Editing a minibinder against the transition state regulator Abh

This site on Abh, a protein from Bacillales, mixes nonpolar side chains with charges of both signs across helix, strand and loop. A binder must cover the oily patches without stranding the charged groups beside them. All structures and outcomes here are computed, and none is measured.

Target sequence: MKSTGVVKKIDPIGRITIPSKLRRAIDVELKDPVELYTEKDIIILKKYEPIHTCIITGEESEKNLKISDDVILSPKGASIILEEIRERF

Starting design, an 87-residue helical minibinder: SRSRADRLGALFARFARLPGRAGPRLAALFVSLLARRQGISEEEAEERIAAELSGRNRRIFRELVRAWRENPSEPSREERRLLASLQ

Modelled complex:
Amino acid sequence: MKSTGVVKKIDPIGRITIPSKLRRAIDVELKDPVELYTEKDIIILKKYEPIHTCIITGEESEKNLKISDDVILSPKGASIILEEIRERF
Amino acid sequence: SRSRADRLGALFARFARLPGRAGPRLAALFVSLLARRQGISEEEAEERIAAELSGRNRRIFRELVRAWRENPSEPSREERRLLASLQ
Repeated sequence: MKSTGVVKKIDPIGRITIPSKLRRAIDVELKDPVELYTEKDIIILKKYEPIHTCIITGEESEKNLKISDDVILSPKGASIILEEIRERF
Repeated sequence: SRSRADRLGALFARFARLPGRAGPRLAALFVSLLARRQGISEEEAEERIAAELSGRNRRIFRELVRAWRENPSEPSREERRLLASLQ
């Protein structure tokens, strides 16, 4: 575990701002979901990446890409599209 | 049994059966990927895809693209990464 050197106070209604440098370090944008865990006296904040099903192959994997709310592609699912392009065009 | 033309047509027919806006989105992704790979406009890419299809499958493809254009959305962060990584 490594200190960032950042010290923050929790405000009167329980909020804390996550500095932009830390958000970038874990690839989190504003409005992105995060998941909170506890371990003893530590709170862990991670980028929330639910297991989503590839709409083409049915695969469930943390490696799947969310293209839109309706479209999630596994690497294999994406390759099906790319192979059609390569073979035909 | 299956030709290359049949396979492409079957793919778009499958997209059309997907729920919600998934089919239009996948058709638009296909057009964008082709356009980027070949260095052409999306309009030109659409025509090249249509030329490889016949009959009902061409109509299905064009309906998917039309449906996308009626209510397009900005590329997601993940989509932009995909397009950049596949160039």

Each mutant is compared with the reference, the best design so far. Residues belong to the binder unless marked as the target's.

The first mutant combines L18F, in a loop against target I55, with Q38L, in helix 2, where glutamine hydrogen-bonds to the backbone of target F89. The change is predicted to help binding, and this mutant becomes the reference. F18 keeps the I55 contact, L38 only grazes F89, and F15 gains target I81. The ring may cover I55 more fully, though either edit could be responsible.

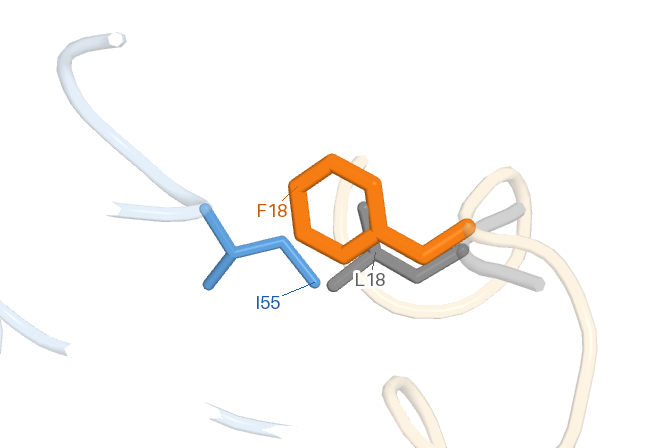
L18F beside target I55, with the old side chain gray, the new one orange and the target blue. Here and below, any dashes link polar atoms that lie close in one sampled model; the text follows the consensus of the predictions, so the two can differ.

L11F replaces a helix 1 leucine that brushes target I80 and E84, while F30T replaces a helix 2 ring lying on target I81, E84, I85 and F89. In a word, the prediction is worse. F11 reaches target I80 and I81, but T30 retains only I85. Threonine is probably too small and polar for this patch.

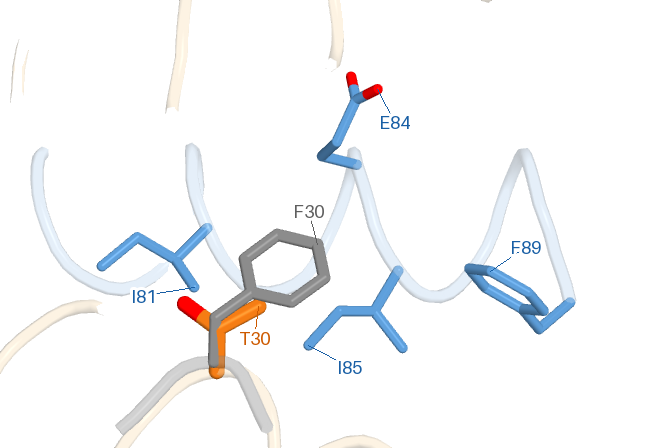
F30T with target I81, E84, I85 and F89.

L34A shortens a side chain on target F89, and E78D shortens one in helix 5 on target L65 and K66. The resulting binder is predicted to outbind the reference and replaces it. A34 still touches F89, D78 hydrogen-bonds to the K66 backbone, and R37 gains target I85 and F89. Removing the leucine may make room for that arginine.

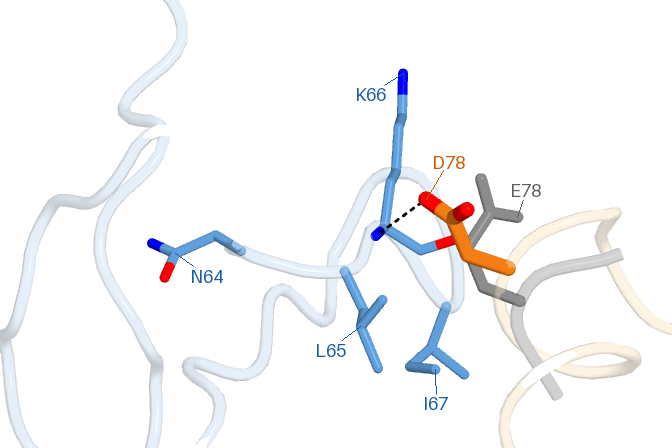
E78D with target N64, L65, K66 and I67.

R37I alters that arginine, which lies along target I85, R86 and F89, and I49L alters a helix 3 contact with target F89. Modelled recognition of the target is poorer. L49 keeps its contact, but I37 and A34 both lose F89. Arginine's reach may outweigh the cost of its charge near target R86.

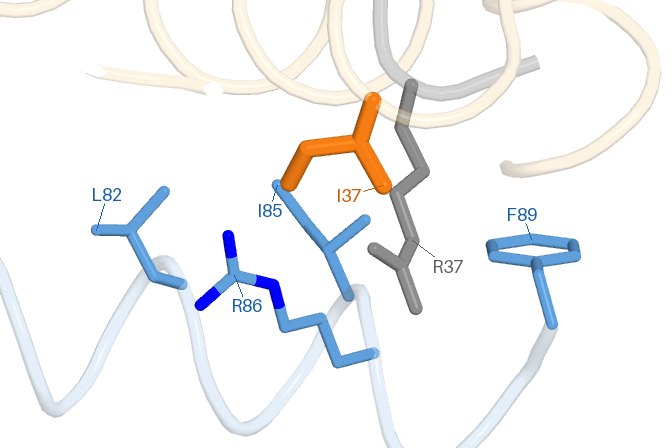
R37I with target L82, I85, R86 and F89.

D78E lengthens the residue bonded to the backbone of target K66, and L86V trims a contact with target L82. When both are introduced, the predicted complex is about as tight, and the reference stands. The hydrogen bond disappears and V86 makes only glancing contacts, suggesting that neither original interaction is essential.

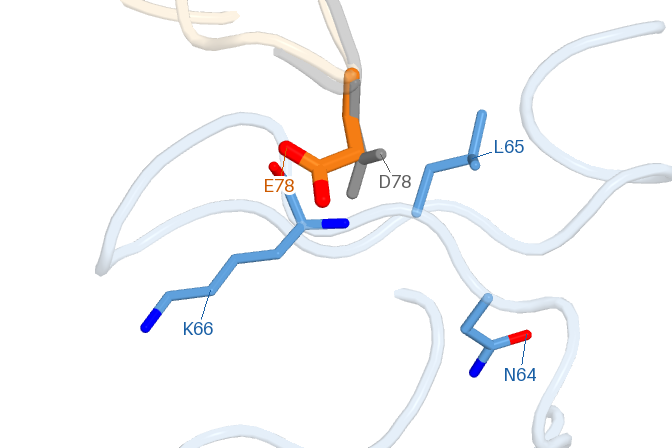
D78E with target N64, L65 and K66.

R14Y replaces an arginine that rests on target I56 and hydrogen-bonds to its backbone, and E52Y replaces the salt-bridge partner of target R88. The change is predicted to hurt binding. Y14 merely brushes target I55 and I56, while Y52 lies against R88. Ring contacts apparently do not repay the two lost polar interactions.

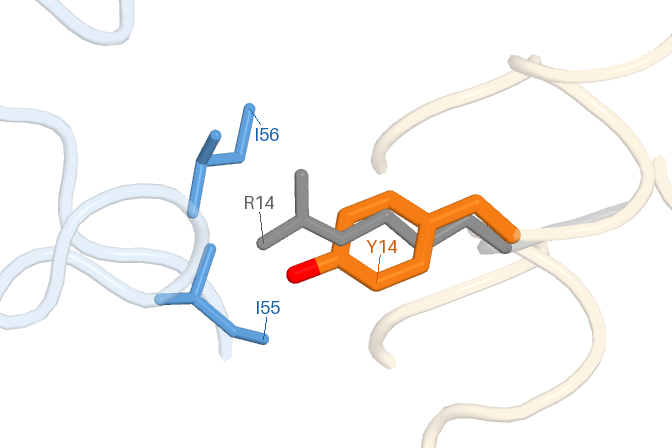
R14Y with target I55 and I56.

L8V shortens a helix 1 side chain on target R88, and F18M exchanges the ring on target I55 for a flexible chain. The computed verdict is worse. M18 still meets I55, but V8 scarcely reaches R88. Less nonpolar coverage at either position could explain the decline.

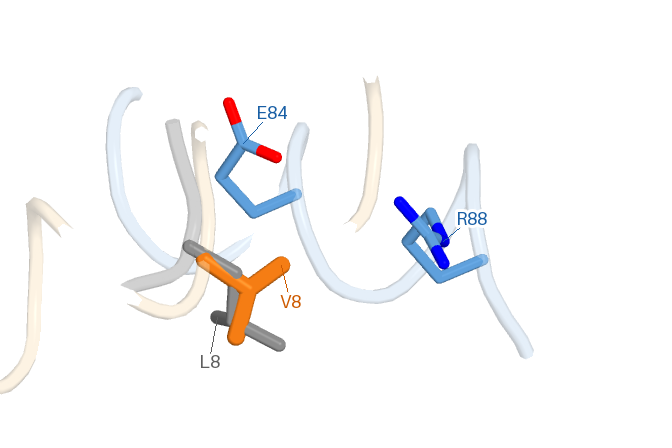
L8V with target E84 and R88.

G20L and E74P alter loop residues with no steady target contact, and F30M replaces the ring on target I81, E84 and I85. This binder is expected to outperform the reference and takes its place. M30 holds both isoleucines, L20 grazes target D70, and P74 makes no lasting contact. The contacts do not explain the gain; stiffer loops or methionine's adaptable shape might contribute.

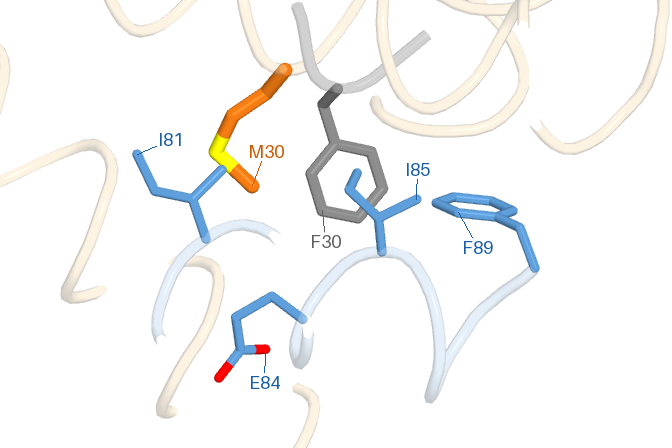
F30M with target I81, E84, I85 and F89.

R4I changes a helix 1 residue that touches target E87 and bonds to target R88 through its own backbone, while F18L restores leucine against target I55. Predicted recognition is poorer. I4 keeps the backbone bond but leaves E87 for R88, and L18 still touches I55. Losing either the positive charge near E87 or the ring could account for this.

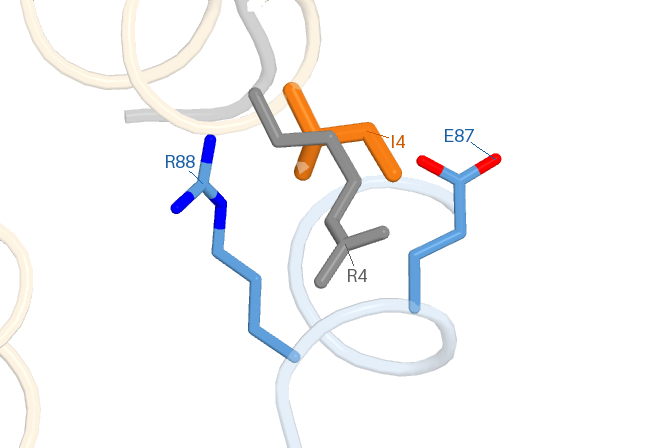
R4I with target E87 and R88.

S32R changes a helix 2 residue without steady target contact, and E79Q neutralizes a helix 5 residue on target I67. With both introduced, the modelled complex is far weaker. Q79 adds a hydrogen bond to the I67 backbone and R32 stays off the target, but R25 loses target I67, S68 and V71. The glutamate's charge may help position R25.

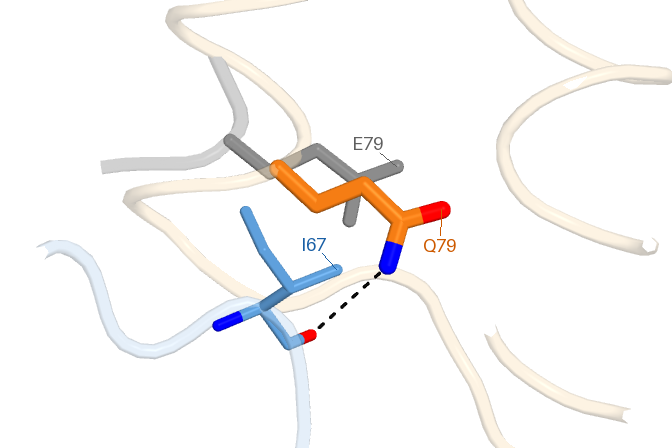
E79Q beside target I67.

R14D reverses the charge on the residue bonded to target I56, F15Y adds a hydroxyl near target I56 and I81, and R48M changes a marginal contact with target F89. The change is predicted to hurt binding severely. No reliable bound arrangement emerges, so new contacts cannot be assigned. Aspartate's inability to donate arginine's hydrogen bond is one possible cause.

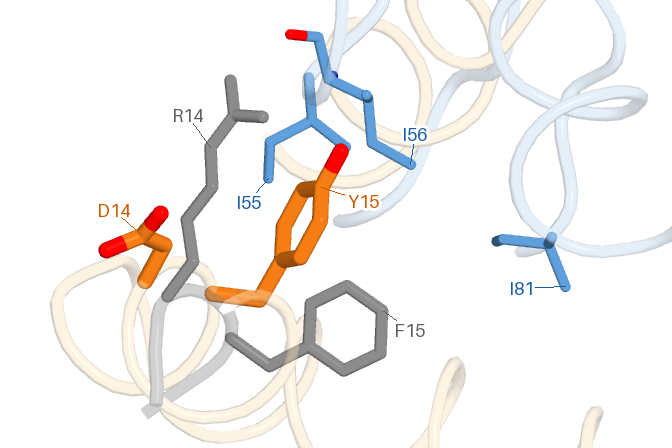
R14D and F15Y, laid onto the earlier design's pose, with target I55, I56 and I81.

R7K replaces the helix 1 arginine that forms salt bridges with target E84 and E87, and R25N shortens the helix 2 arginine spanning target I67, S68 and V71. The prediction, in short, is worse. K7 loses both bridges despite keeping its charge. N25 bonds to the backbone of target D69 but leaves I67 and V71. Arginine's length and broad charged tip probably matter here.

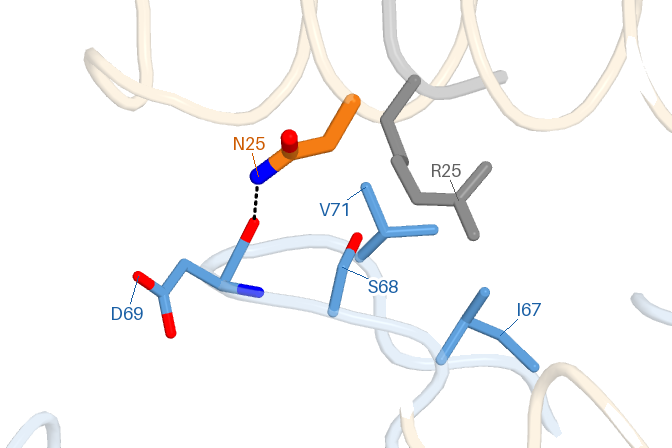
R25N with target I67, S68, D69 and V71.

F18R puts a charge where the ring meets target I55, and D78E again changes the partner of target L65 and K66. This binder is predicted to fall far short of the reference. R18 still touches I55, while E78 and S76 both lack hydrogen bonds to K66. Because D78E was tolerated in an earlier pairing, the charge against nonpolar I55 is the likelier cause.

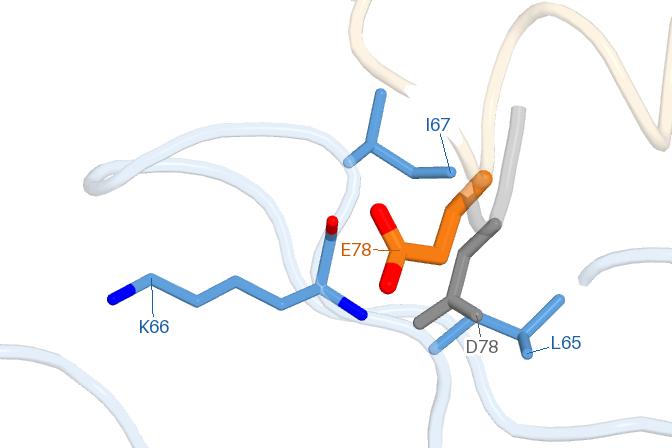
D78E with target L65, K66 and I67.

F61Y alters a helix 4 residue with no steady target contact, and E79L makes the residue on target I67 nonpolar. Computed recognition is much poorer. L79 keeps I67 and Y61 remains off the target, but R25 trades target I67 and V71 for a salt bridge with target D70. As with E79Q, removing the acid accompanies a shift in R25, although a folding penalty from Y61 remains possible.

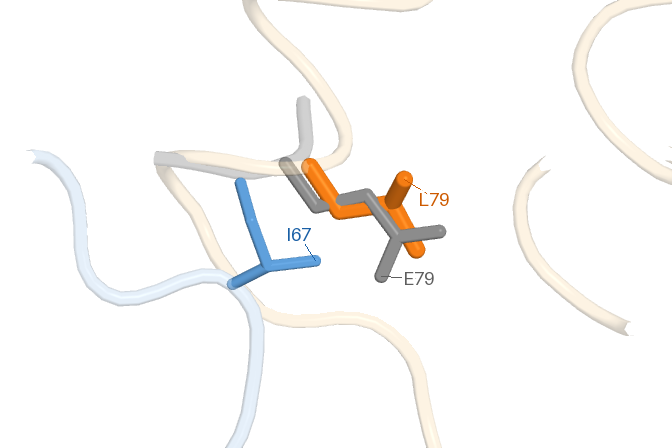
E79L beside target I67.

R14E and R37N replace the arginines on target I56 and on target I85, R86 and F89, respectively. When they are introduced, the predicted complex is weaker. E14 has no steady contact and N37 retains only I85, consistent with both positions needing arginine's reach.

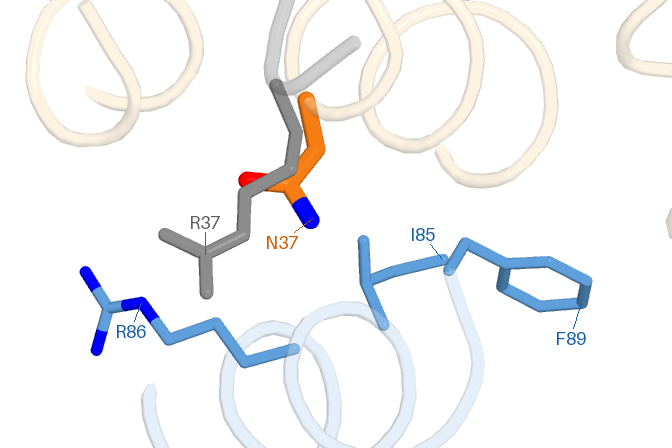
R37N with target I85, R86 and F89.

L20I changes the branching of the loop residue grazing target D70, and L38F enlarges a residue now resting on target F89. The change is predicted to be very damaging to binding. The model finds no dependable pose. Crowding around F89 or strain in the loop is plausible, but there are no contacts to decide between them.

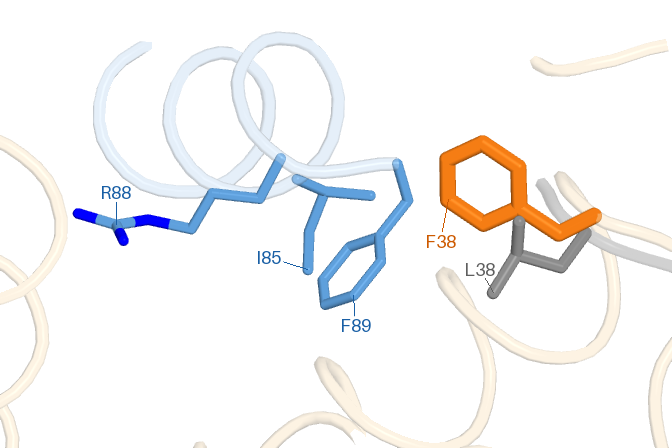
L38F, laid onto the earlier design's pose, with target I85, R88 and F89.

The best design overall carries L18F, G20L, F30M, L34A, Q38L, E74P and E78D. It is predicted to bind far better than the start, with a confidently modelled interface.

Final sequence: SRSRADRLGALFARFARFPLRAGPRLAALMVSLAARRLGISEEEAEERIAAELSGRNRRIFRELVRAWRENPSPPSRDERRLLASLQ

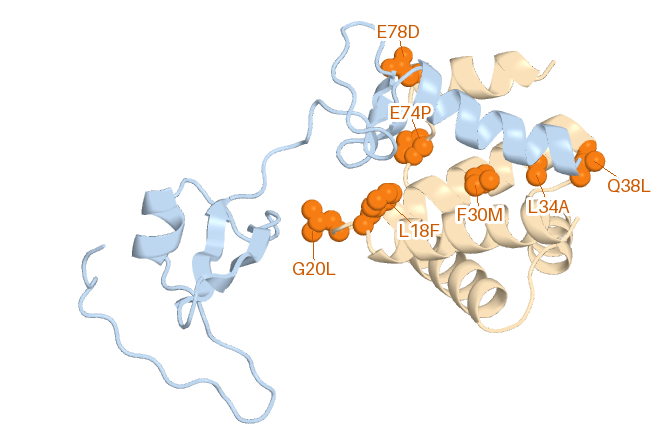
The final complex, with the target pale blue, the binder pale orange and side chains that differ from the start as orange spheres.

Because every mutant combines edits, preferences at single positions are inferences. The predictions favor well-fitted nonpolar side chains: F18 on target I55, M30 on target I81 and I85, L33 on target L82 and I85, L8 along target R88, and a small A34 with L38 and I49 around target F89. They favor arginines at 7 to bridge target E84 and E87, at 14 to bond to the target I56 backbone, and at 25 and 37 to lie across the target's strand and helix. Acids are favored at 52, opposite target R88, and at 79, beside target I67, while position 78 appears to accept either acid. The predictions argue against replacing those arginines, neutralizing E79, placing a charge at 18 or a small polar residue at 30, and possibly adding bulk at 38.